Side chain by side chain: a minibinder for HxlR

The target was the bacterial HTH-type transcriptional activator HxlR: MDRTMILDAYDPQCPIRNILARMSDKWSLLVIYTLSQIEKMRFGDLRRAIPDISQKMLTVTLRTLEEDGFVTRTIYPEVPPRVEYALTIRAHSLLPHIQSLIVWAKENMEPIICDRKKAAGGKR

The starting design was a 67-residue helical minibinder: GMSEEEIREGVRAAKTPKEQLAFLRRLKRANPNFVDNMDLVVEVAKEQFDDETMDQIEDIVDYVTSQ

The site on HxlR combined helical residues, including F43, R47, R48, Q55, K56 and T59, with strands carrying R73, I75, V83 and Y85, and a loop containing V79, P80 and P81. Binder helix 3 lay against target Q55 and K56, helix 4 stretched from target R48 to the strands, and helix 2 met the loop. Every structure and change in binding described here was computed, and none was measured. Each mutant was made from, and compared with, the best design up to that point, called the reference.

1. D39->L was predicted to bind worse. In binder helix 3, D39 had hydrogen-bonded to the backbone of target Q55. A leucine side chain cannot make that bond, which may explain the loss, although the model could not place the mutant reliably.

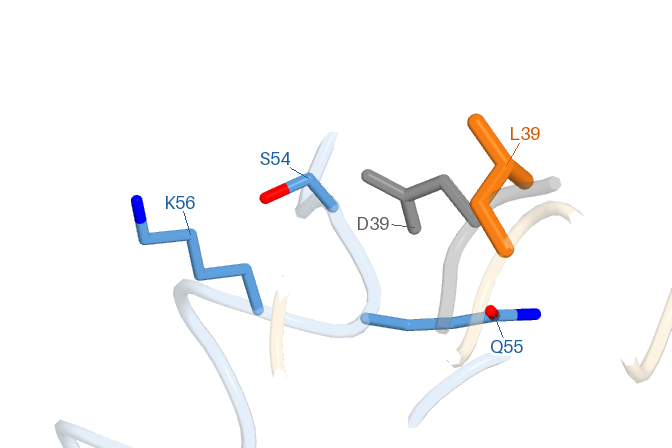
D39->L beside target S54, Q55 and K56, with the old side chain gray, the new one orange and target residues blue. Only one of the repeated predictions is pictured each time, with dashes for its possible hydrogen bonds; the description keeps to bonds found in a majority of the models.

2. D55->W + I60->Y was much less likely to bind, by the model. In helix 4, D55 had formed a salt bridge with target R48, despite the nearby like charge of target D45, and I60 had rested on target P80. No trustworthy pose emerged, and either bulky ring could have been responsible.

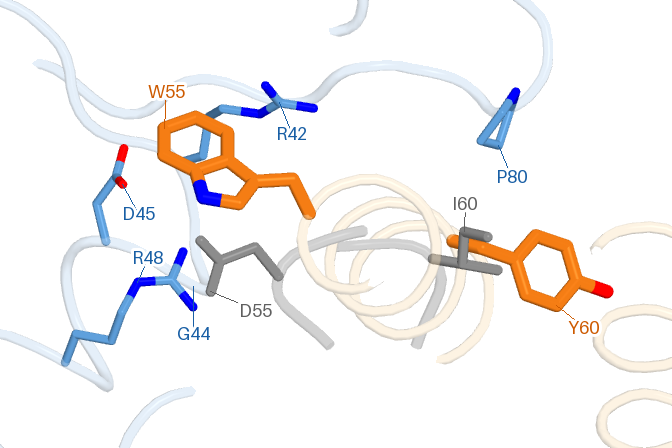
D55->W + I60->Y near target D45, R48 and P80.

3. D62->W was predicted to be very harmful. This helix 4 aspartate had touched target F43 and hydrogen-bonded to target Y85. The mutant's placement was uncertain, but tryptophan may simply have been too large for the space.

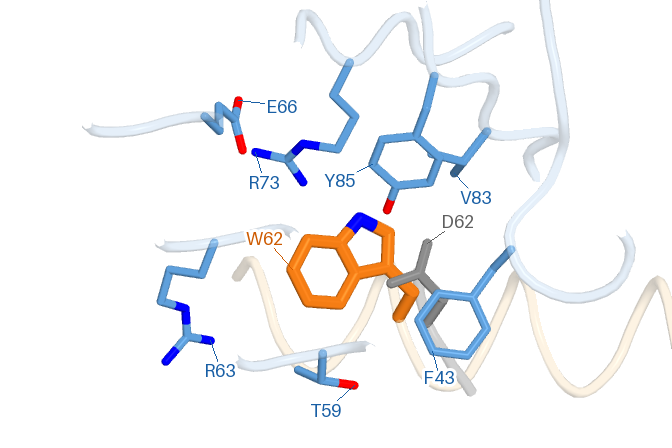
D62->W among target F43, T59, V83 and Y85.

4. D62->H + S66->I was predicted to bind far better and became the reference. H62 kept the aspartate's contacts, reached target V83 and added a hydrogen bond to target T59. Where S66 had only grazed the target, I66 settled against its R73, I75 and V83. Histidine can donate and accept hydrogen bonds at once, and isoleucine suits a nonpolar strand surface, so both may have contributed.

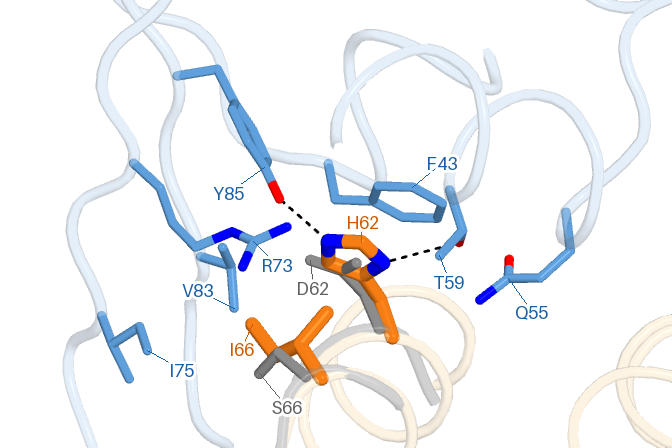
D62->H + S66->I with target T59, R73, I75, V83 and Y85.

5. P17->Y made binding less likely in the model. The helix 2 proline had touched target P80, and tyrosine spread across target V79, P80 and P81. Elsewhere, binder D39 gained a hydrogen bond, but binder M38, D55 and E58 lost packing, suggesting that the larger ring shifted the interface.

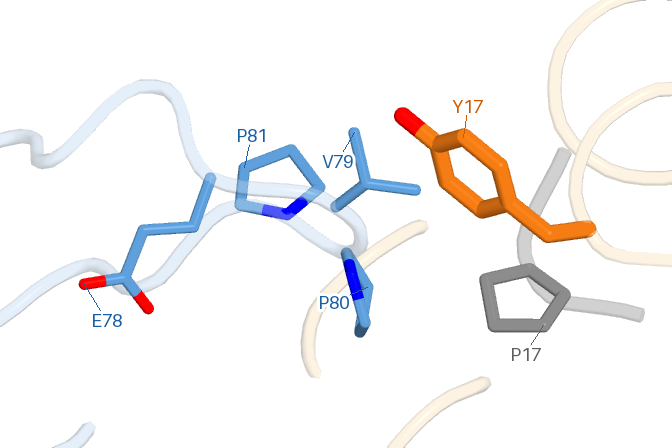
P17->Y beside target V79, P80 and P81.

6. Y63->F + I66->S was predicted to bind far worse. Without its hydroxyl, binder residue 63 still met target I75 and P81 but lost P77 and V83, while serine gave up the isoleucine's close fit against the strands. Thinner coverage of this patch probably mattered, though the two mutations' shares cannot be separated.

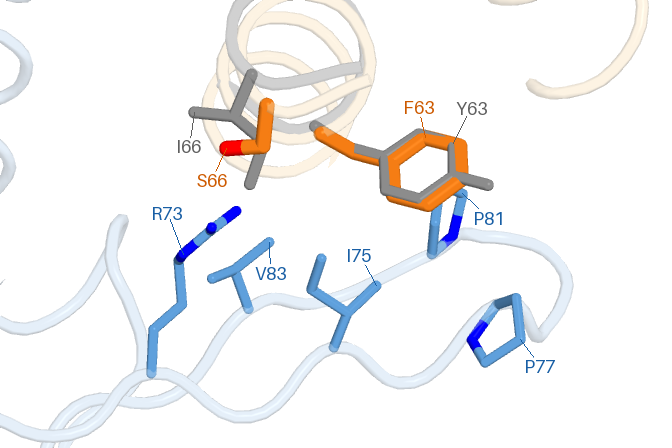
Y63->F + I66->S against target R73, I75, P77, P81 and V83.

7. D59->Y + V61->L was very harmful, according to the prediction. In helix 4, D59 had paired with target R42 and hydrogen-bonded to the backbone of target G44, while V61 leaned on target Q55. The model found no convincing arrangement for the mutant. Lost polar bonds and added bulk are both plausible causes.

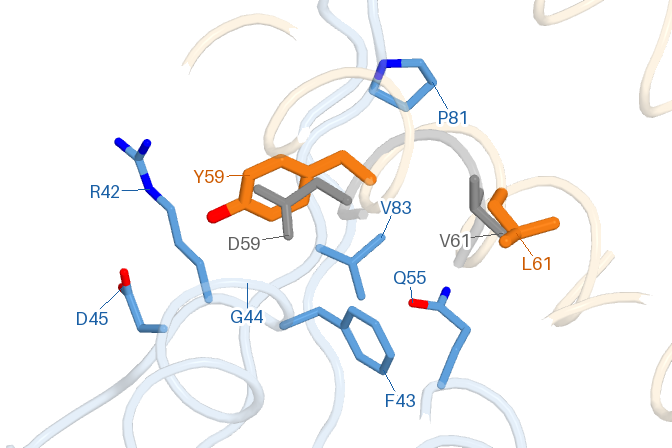
D59->Y + V61->L near target R42, F43, G44 and Q55.

8. D51->E was predicted to be harmless but brought no gain, so the reference stayed. The helix 4 aspartate had only brushed target R48, and the longer glutamate kept the charge without finding a lasting partner.

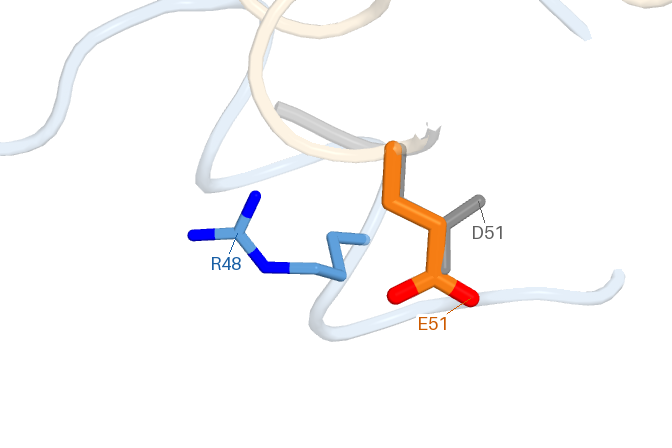
D51->E near target R48.

9. With L21->F, the design was expected to bind worse. The helix 2 leucine had sat against target P81, whereas phenylalanine made no consistent contact. Binder P17 and Y63 also lost contacts with the target loop, so the ring may have disturbed the fit there.

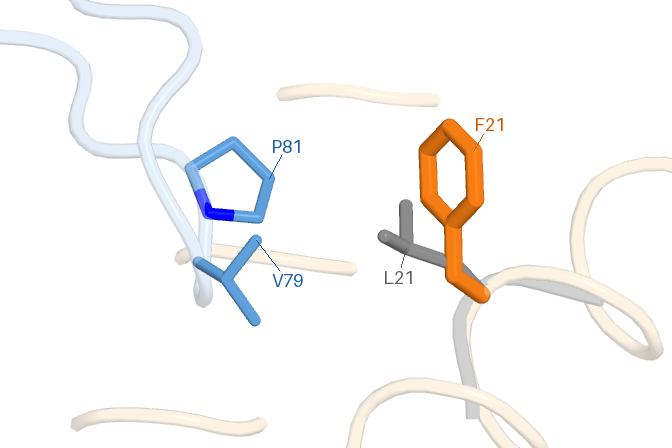
L21->F beside target V79 and P81.

10. M38->Q was predicted to be helpful and was carried forward. In helix 3, methionine had lain against target Q55 and K56. Glutamine kept the Q55 contact and hydrogen-bonded to target T59, while binder E58 gained packing on target Q55. An amide of similar length probably suited this polar surface better.

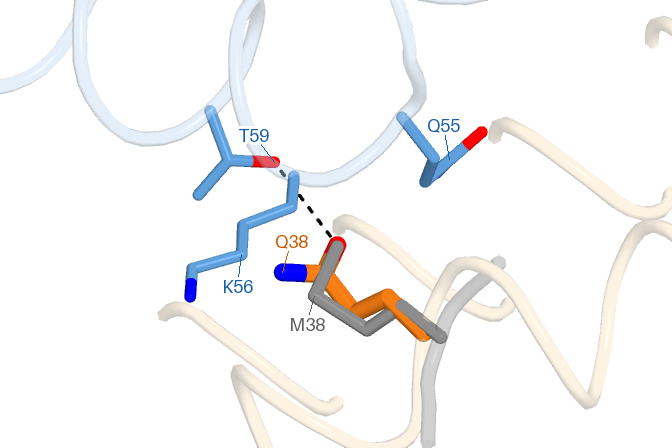
M38->Q with target Q55, K56 and T59.

11. K18->N + D39->L was far less likely to bind, by the model. Binder residue 18 hardly reached target V79 in either form. Leucine gave up D39's hydrogen bonds to the backbone of target Q55 and K56, and binder Q38 lost its bond to target T59. This agreed with mutant 1, although K18->N may have added to the damage.

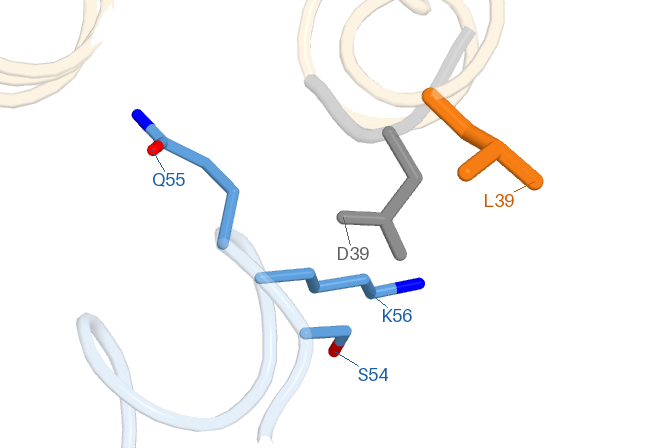
D39->L beside target S54, Q55 and K56.

12. K18->M was predicted to be harmful. From helix 2, methionine packed against target V79 and P80, where lysine had only skimmed V79. The contacts do not explain the result.

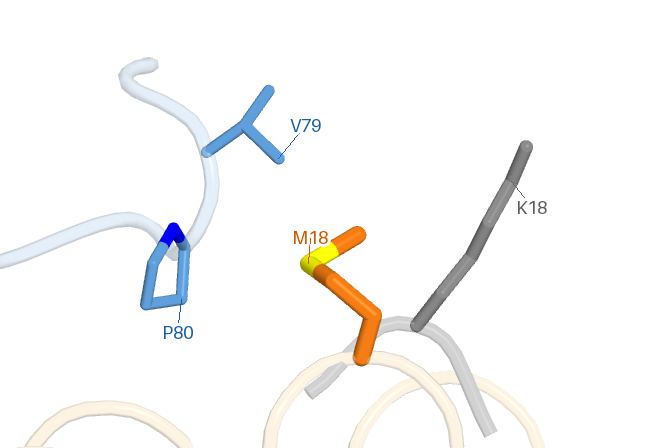
K18->M next to target V79 and P80.

13. For D39->P, the prediction was worse binding. The hydrogen bonds to the backbone of target Q55 and K56 disappeared, as did the bond from binder Q38 to target T59. Like leucine, proline has no side-chain acceptor, the likely common cause, and it may also have strained helix 3.

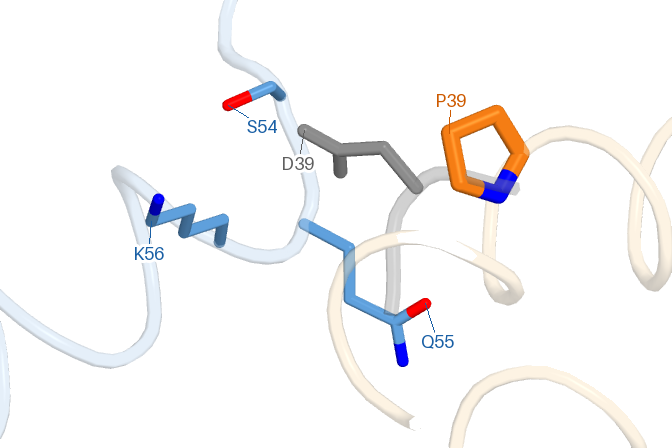
D39->P near target S54, Q55 and K56.

14. H62->M was predicted to bind much worse. Methionine still touched target F43, T59 and V83, but lacked histidine's hydrogen bonds to target T59 and Y85. Binder E58 and D59 lost hydrogen bonds too. Nonpolar packing alone was apparently not enough here.

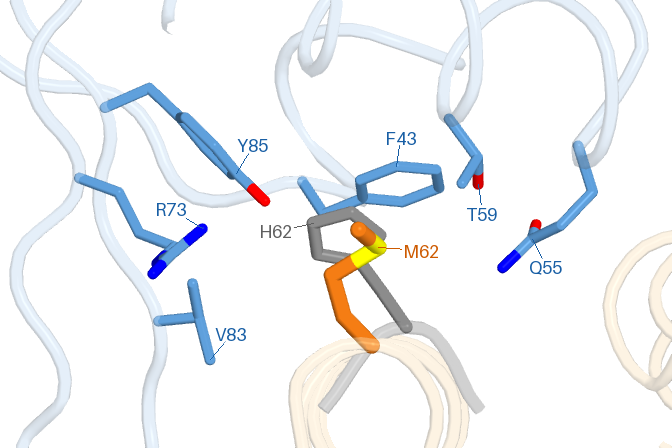
H62->M among target F43, T59, V83 and Y85.

15. H62->Y was also very harmful in the model. Tyrosine preserved histidine's packing partners and the hydrogen bond to target Y85, but not the one to target T59. Taken with aspartate, tryptophan and methionine, this suggests a need for a compact side chain that bonds to both hydroxyls.

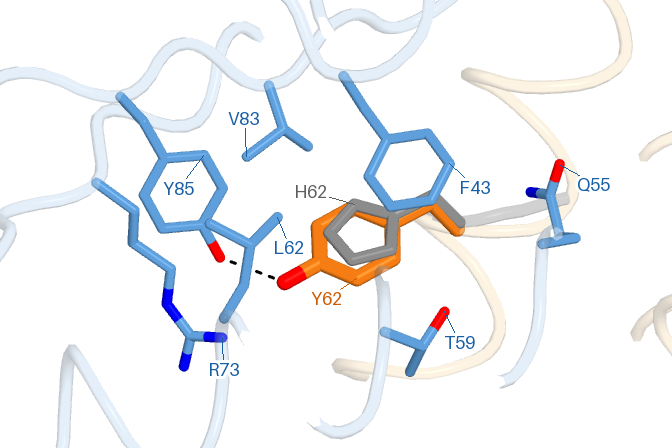
H62->Y among target F43, T59, V83 and Y85.

16. R25->L + V61->A left the design much less likely to bind, by the model. Binder residue 25, in helix 2, had no persistent target contact before or after. Alanine scarcely reached target Q55, on which valine had rested, and binder P17 and I60 lost contacts with the target loop. Either the smaller side chain or a change within the binder's fold could have been responsible.

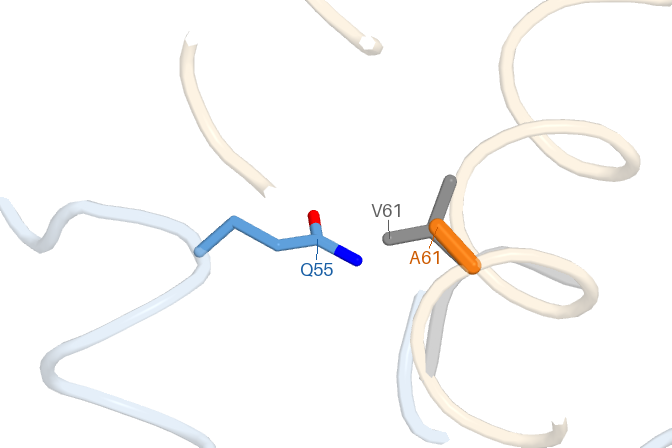
V61->A beside target Q55.

17. E58->M left predicted binding about the same and was not kept. In helix 4, methionine retained the packing against target F43, R47 and Q55, and its backbone still hydrogen-bonded to that glutamine. The salt bridge with target R47 vanished, so that charge pair seemed dispensable.

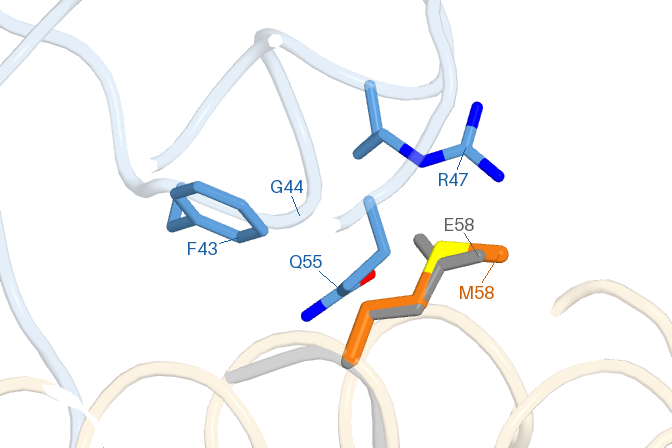
E58->M with target F43, R47 and Q55.

18. D59->Q was predicted to bind better and became the reference. Glutamine kept the hydrogen bonds to the backbone of target F43 and G44 but gave up the salt bridge with target R42. Binder D55 took over that pairing and no longer sat close to the like-charged target D45, while binder T65 gained contact with target T59. The benefit may have come from this wider rearrangement.

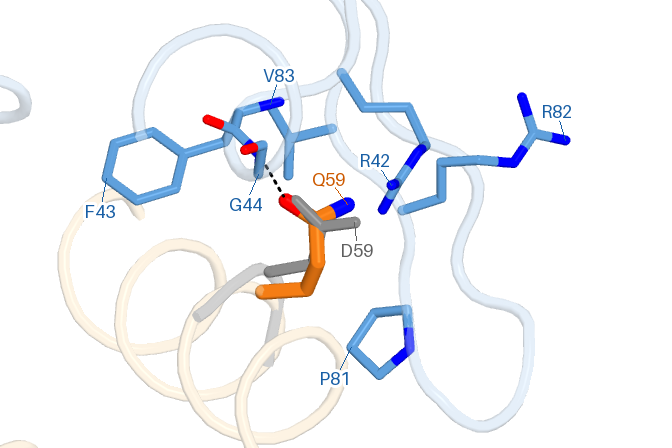
D59->Q near target R42, F43 and G44.

19. Q59->E + T65->A was predicted to be harmless, with no gain, and was not adopted. Glutamate took the salt bridge with target R42 back from binder D55 and bonded to the backbone of target G44, but no longer F43. Alanine lost most of the contact with target T59. Both mutations may have been neutral, or their effects may have cancelled.

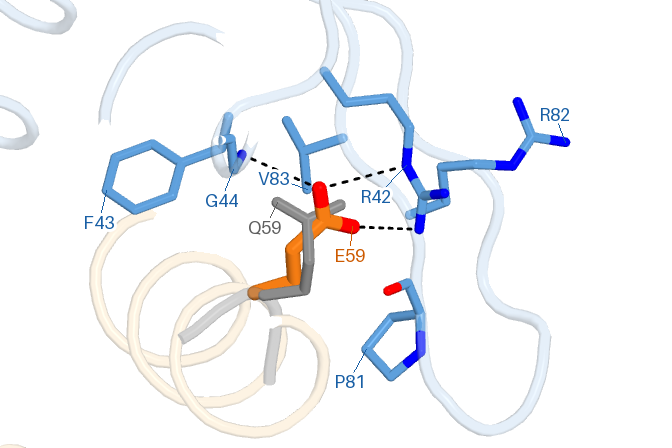
Q59->E near target R42, F43 and G44.

The best design overall carried M38->Q + D59->Q + D62->H + S66->I. Its interface was modelled with confidence, and it was predicted to bind far better than the start.

Its sequence was: GMSEEEIREGVRAAKTPKEQLAFLRRLKRANPNFVDNQDLVVEVAKEQFDDETMDQIEQIVHYVTIQ

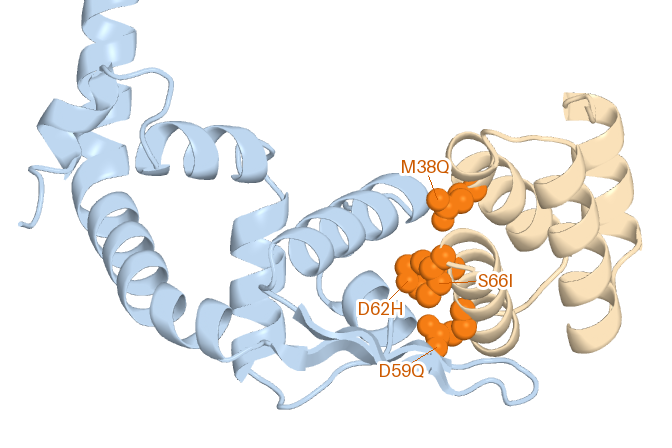
The whole final complex, with the target pale blue, the binder pale orange and the side chains that differ from the start as orange spheres.

Against HxlR, the predictions favored an interface carried by binder helices 3 and 4, with well-placed hydrogen bonds. The clearest preference was histidine at binder position 62, bridging target T59 and Y85. They also favored glutamine at 38 to reach target T59, aspartate at 39 to meet the backbone of target Q55 and K56, and glutamine at 59 for the backbone of target F43 and G44. Around these, binder Y63 and I66 covered the target's strands, and I60 and V61 added packing, though the evidence for all four came from paired mutations.

The predictions argued against methionine or larger rings at binder position 62, leucine or proline at 39, and bulkier or more hydrophobic residues at 17, 18 and 21, even when these touched more of the target loop. The salt bridges from binder positions 58 and 59 appeared replaceable, so matching the target's hydroxyls and backbone seemed more useful than giving each of its arginines an acidic partner.